# Editing a minibinder against an HTH hxlR-type protein

This site on the HTH hxlR-type domain-containing protein from Lactobacillaceae posed a mixed chemical problem: flexible, positively charged side chains lay beside an exposed phenylalanine and a stretch rich in proline and valine. A binder had to accommodate both charge and nonpolar surface. All structures and changes in binding described here came from computation, not experiment.

Target sequence: MKKKRKGGTTMAFEPVDCWIDAGLDSLLGKWKIPVLIQLRATPVLRFSDLQRALPDVTKKMLTQTLRELAADDLVQRTVYPTVPPKVEYRLTAHGQELIPTLDALHAWGIQHRAHLQASGQRGAGAE

Starting binder, 64 residues: PSPYERFRALERRYGGGISKDTLLDFEVYFPTVLETVESPEELERLLAEVEEMFREERARLAAQ

Predicted starting complex, target first:
């Protein structure tokens, strides 16, 4: 039987909870942020529109990316049983709430890259 | 045969003459709706619906 230990350590610190991993898990992947950016720029897109906007993405990679974004409630699919059928993609309300965070990261990224170039650090003179 | 094999059979049977973009619409539609299917009866309805969509699209192209 496993012995139960209360928190009997006398160490001076308490680790803090960090939930950045939860947010990053929803964004990591080669195509997730690019897809979100396209949907910010154009509110409603079809699969073929996303393929044309992202010419290096394969059908398999885009399918999986959209499935993962939908599972995390960042993108919603709307299905129309018309002839021919139509599936449309758009940001959810929750996905739209993410956009300011991405914009802030983008702005910081621009400043960060300029900082590295000015200081001669990694990434300076990159093409 | 699997649901995807049955869809592929419809695509082979009806897909001649249909544009790549329109075929892609079918290829995205079927798996998307299939995710919500909970019974064999719903699967049969989905496949019948898709077959009818293919037939209607072919008829539209033939009338042009």
């Amino acid at each position: 039987m496993k012995k139960k230990r209360k928190g009997g350590t006398t160490m001076a610190f308490e680790p803090v909870d960090c939930w950045i991993d939860a947010g990053l898990d929803s964004l990591l992947g080669k195509w997730k942020i690019p897809v979100l950016i396209q949907l910010r720029a154009t509110p409603v897109l079809r699969f073929s529109d996303l393929q044309r906007a992202l010419p290096d993405v394969t059908k398999k990679m885009l399918t999986q990316t959209l499935r993962e974004l939908a599972a995390d409630d960042l993108v919603q699919r709307t299905v129309y049983p018309t002839v021919p059928p139509k599936v449309e993609y758009r940001l959810t309300a929750h996905g739209q709430e993410l956009i300011p965070t991405l914009d802030a990261l983008h702005a910081w990224g621009i400043q960060h890259r300029a900082h590295l170039q000015a200081s001669g650090q990694r990434g300076a003179g990159a093409e | 045969p699997s649901p995807y094999e049955r869809f592929r059979a419809l695509e082979r049977r009806y897909g001649g003459g249909i544009s790549k973009d329109t075929l892609l619409d079918f290829e995205v539609y079927f798996p998307t709706v299939l995710e919500t299917v909970e019974s064999p009866e719903e699967l049969e309805r989905l496949l019948a619906e898709v077959e009818e969509m293919f037939r209607e699209e072919r008829a539209r192209l033939a009338a042009q």

Each mutant was compared with the template, the best design up to that point. Edited positions always belong to the binder.

## P1M + E56A

P1, in the N-terminal loop, had no lasting target contact, while E56 in helix 3 rested against target V83. With P1M + E56A, the binder was predicted to grip the target about the same, and the template was kept. A56 still met V83, M1 stayed free, and binder E57 picked up target P84. The contact with V83 apparently needed no carboxylate.

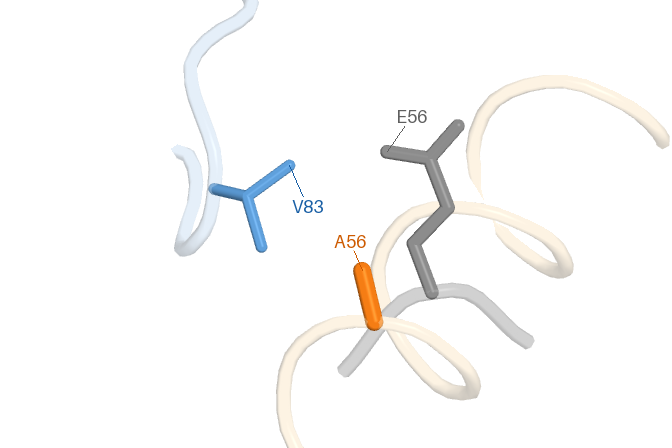
E56A beside target V83, with the old side chain in gray, the new one in orange and target residues in blue. Each close-up shows one of several predicted models, with close polar atoms joined by dashes; the discussion ignores those that don't recur across predictions.

## E35L

E35, in helix 2, formed salt bridges with target R67 and R77. With E35L in place, predicted binding was far weaker than for the template. The mutant could not be placed reliably on the target, probably because leucine offered the arginines no countercharge.

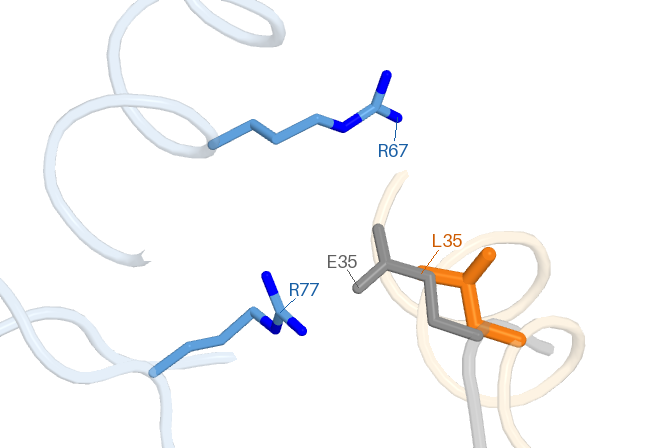
E35L with target R67 and R77.

## T36P + E56A

T36, in helix 2, made no regular target contact, and E56 touched target V83. The pair was predicted to underperform the template by a wide margin. No dependable binding mode emerged. Since E56A had been tolerated alongside P1M, suspicion fell on the proline, which may have distorted the helix next to binder E35.

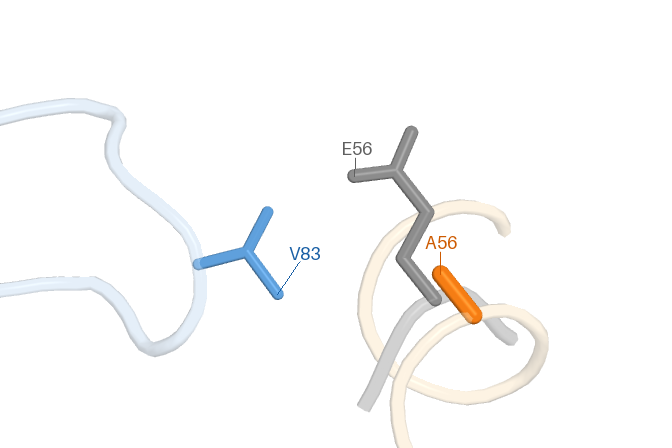
E56A near target V83, overlaid on the template's pose.

## D25A

D25, in helix 2, made a salt bridge with target R46. D25A sharply lowered predicted affinity and left the binder's position uncertain. Alanine can neither pair with arginine nor make side-chain hydrogen bonds, so the lost polar group was the likely cause.

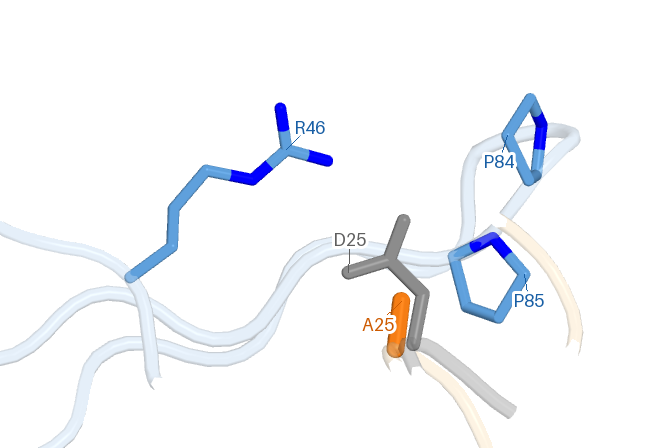
D25A overlaid on the template's pose, with target R46, P84 and P85.

## L24A

L24, in helix 2, lay against target F47, S48 and K59. With L24A, the modelled grip was much worse. A24 only grazed target Q51, suggesting that a methyl group was too short to cover the nonpolar surface around F47.

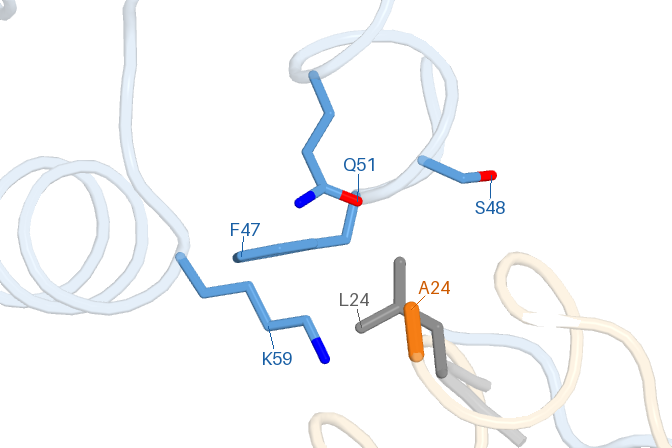
L24A among target F47, S48, Q51 and K59.

## D21N + Y29W

In helix 2, D21 paired with target R52, and Y29 nestled among target V79, P81, P85 and V87. With both edits in place, binding was expected to be far weaker, and the complex was poorly defined. Asparagine removed a charge and tryptophan may have crowded the prolines, but the effects could not be separated.

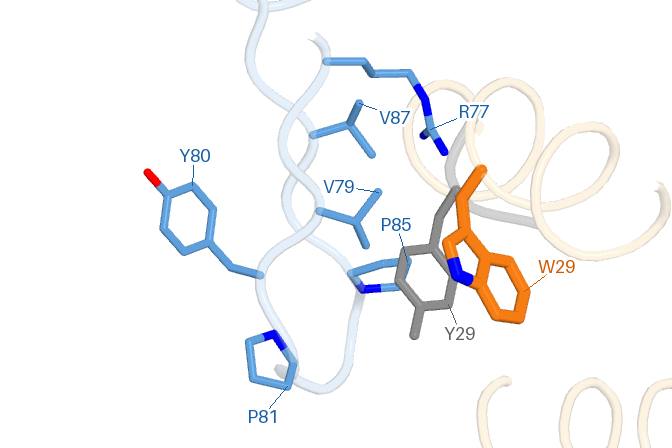
Y29W with target R77, V79, Y80, P81, P85 and V87.

## M53L

M53, in helix 3, touched target P81, V83 and P85. M53L was predicted to underperform the template. Of those partners L53 kept only P85, while binder D21 gained contact with target S48. Branched leucine probably lacked the reach of methionine along this loop.

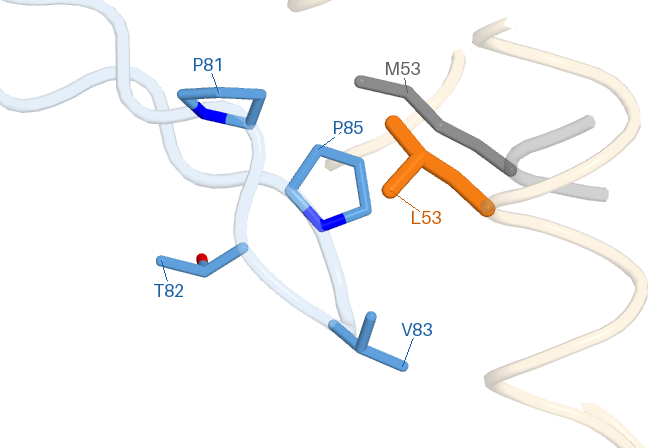
M53L beside target P81, T82, V83 and P85.

## D25L + E35M

D25 paired with target R46, and E35 with target R67 and R77. These edits greatly reduced computed affinity, and no credible placement was found. Both exchanged an acid for a nonpolar side chain, so the result agreed with the single edits at these positions.

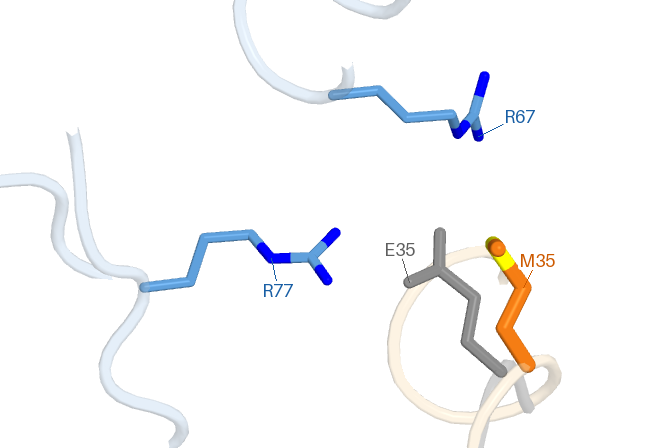
E35M overlaid on the template's pose, with target R67 and R77.

## L24F + E27Y

L24 sat against target F47, S48 and K59, and E27, a helical turn away, made a salt bridge with K59. With L24F + E27Y, the binder was predicted to grip far worse, and its pose was unresolved. The rings may have been too bulky together, though neither edit was tested alone.

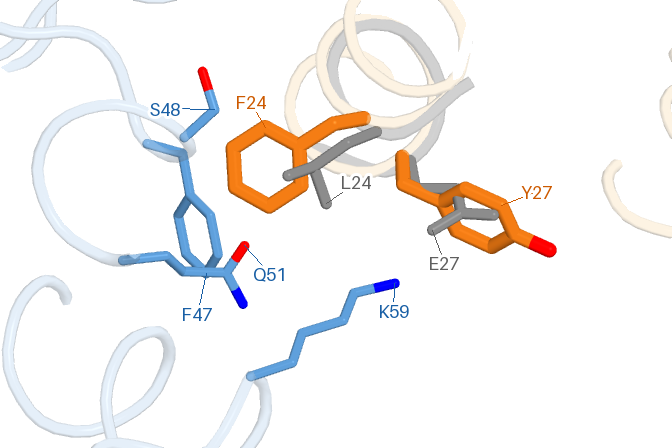
L24F + E27Y overlaid on the template's pose, with target F47, S48, Q51 and K59.

## F26L + M53L

F26, in helix 2, met target P85, which M53 also touched along with P81 and V83. With this pair in place, modelled binding was far weaker, with no trustworthy arrangement of the complex. M53L alone had cost less, suggesting that losing the aromatic ring against proline added to the damage.

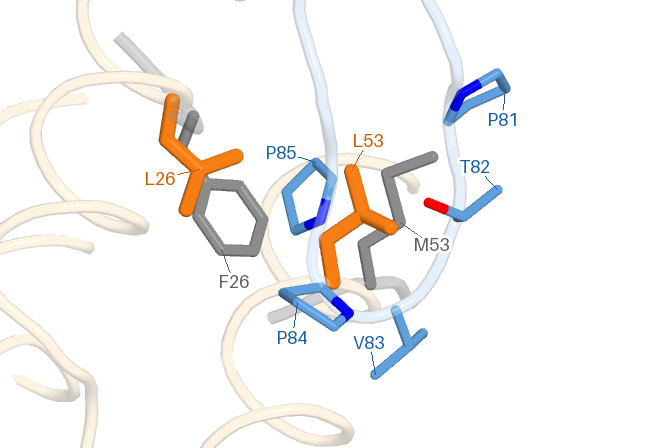
F26L + M53L with target P81, T82, V83, P84 and P85.

## R60Q

R60, in helix 3, had no persistent contact with the target. R60Q was predicted to fall far short of the template. Q60 merely brushed target V83, and the contacts did not explain the loss.

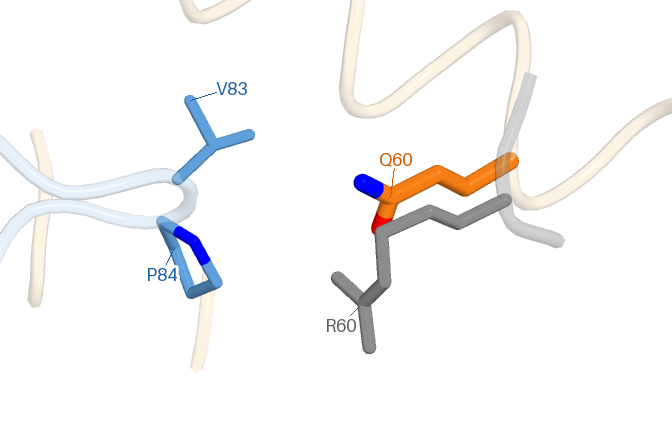
R60Q near target V83 and P84.

## D25Q + E35W

D25 faced target R46, and E35 bridged target R67 and R77. This pair cut predicted affinity steeply and left the binding mode in doubt. Glutamine kept some polarity and tryptophan can stack against arginine, but together they apparently could not replace the acids.

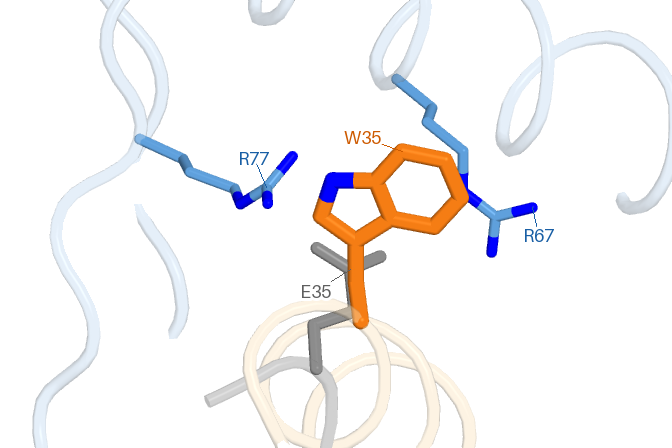
E35W with target R67 and R77.

## E27Q

E27 made a salt bridge with target K59. With E27Q, the computed grip was about the same, and the template stayed unchanged. Q27 hydrogen-bonded to K59, so a neutral polar partner seemed sufficient for this lysine.

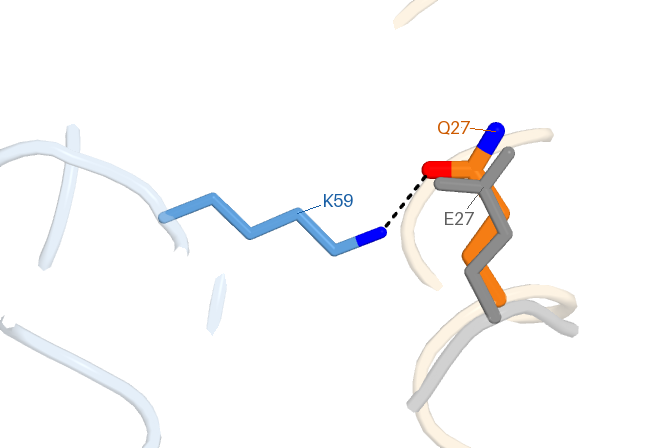
E27Q beside target K59.

## Y29F

Y29 lay among target V79, P81, P85 and V87. With Y29F in place, predicted binding was far weaker, and the binder had no well-defined position. Only the hydroxyl had been removed, which implied that it mattered, although no hydrogen bond was identified to explain why.

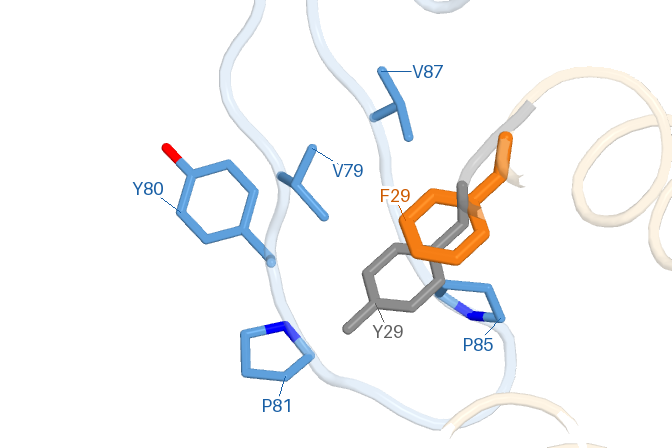
Y29F with target V79, Y80, P81, P85 and V87.

## P31T + T32A

Within helix 2, P31 had no stable target contact, and T32 leaned on target R77. The pair was predicted to outperform the template, and this mutant became the new template.

T31 lightly touched target R67, and A32 stayed against R77. Binder D21, E27 and Y29 gained packing with target S48, K59 and Y80 respectively, while binder L24 lost K59. Removing a proline and introducing helix-favoring alanine may have let the helix settle better, but neither edit could be credited alone.

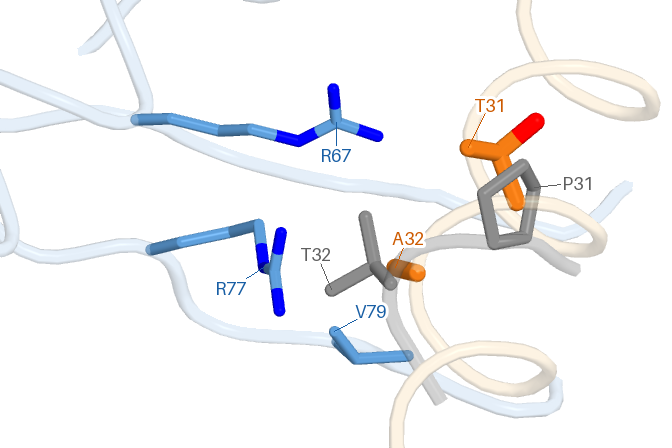
P31T + T32A with target R67, R77 and V79.

## V28A

V28, in helix 2, contacted target F47 and V87. Added to P31T + T32A, V28A raised predicted affinity and was carried into the template.

A28 kept both partners. Binder L24 gained target Q51 and regained K59, and binder D25 formed a hydrogen bond to the backbone of target S48, although binder Y29 lost target V87. The smaller side chain probably let the helix sit closer.

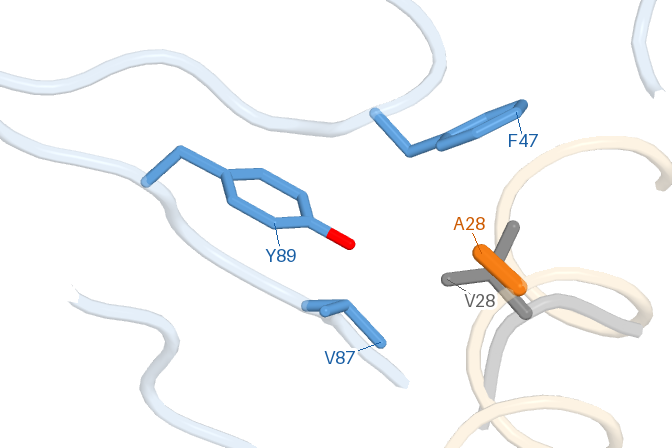
V28A with target F47, V87 and Y89.

## D21E + E56Y

D21 touched target S48 and formed a salt bridge with R52, while E56 rested on target V83. With D21E + E56Y, the predicted grip was far worse, so the template was retained. The mutant had no reliable docked position. Glutamate preserved the charge, so its extra length, the bulk of tyrosine, or both may have been responsible.

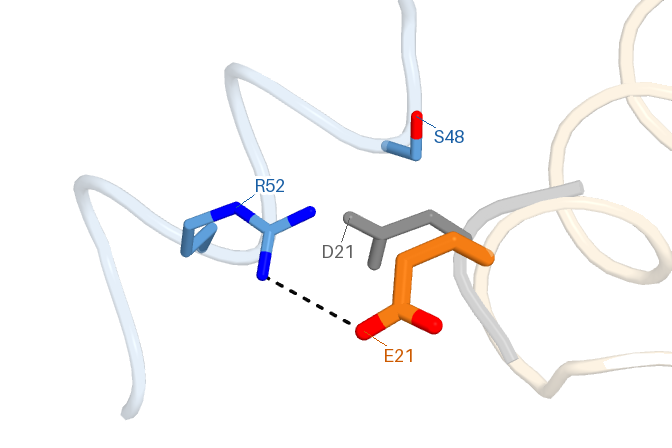
D21E with target S48 and R52.

## The resulting design

The best design carried V28A + P31T + T32A. It was predicted to bind far better than the starting binder, with a confidently modelled interface.

Final sequence: PSPYERFRALERRYGGGISKDTLLDFEAYFTAVLETVESPEELERLLAEVEEMFREERARLAAQ

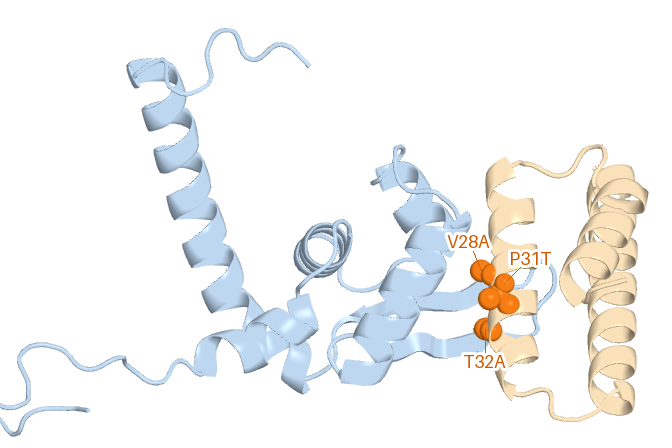
The final complex, with the target in pale blue, the binder in pale orange and side chains that differ from the start as orange spheres.

## What the target wanted from a binder

The predictions favored an interface carried by helix 2, with acids at binder positions 21, 25 and 35. In the final model D21 paired with target R52, and E35 with target R67 and R77, while D25 lay against target R46 and hydrogen-bonded to S48. The evidence was firmest for D25 and E35, since D21 was never edited alone. Position 27 accepted either glutamate or glutamine opposite target K59.

Nonpolar contacts favored particular shapes: leucine at binder position 24 against target F47, and tyrosine at 29, methionine at 53 and probably phenylalanine at 26 along the target's proline-rich stretch. Small size suited position 28, and alanine at 32 was favored in combination with threonine at 31.

The predictions argued against neutralizing binder D25 or E35, shortening L24, removing the Y29 hydroxyl, exchanging M53 for leucine and, probably, adding proline to helix 2. They also favored keeping binder R60, despite its lack of a lasting target contact.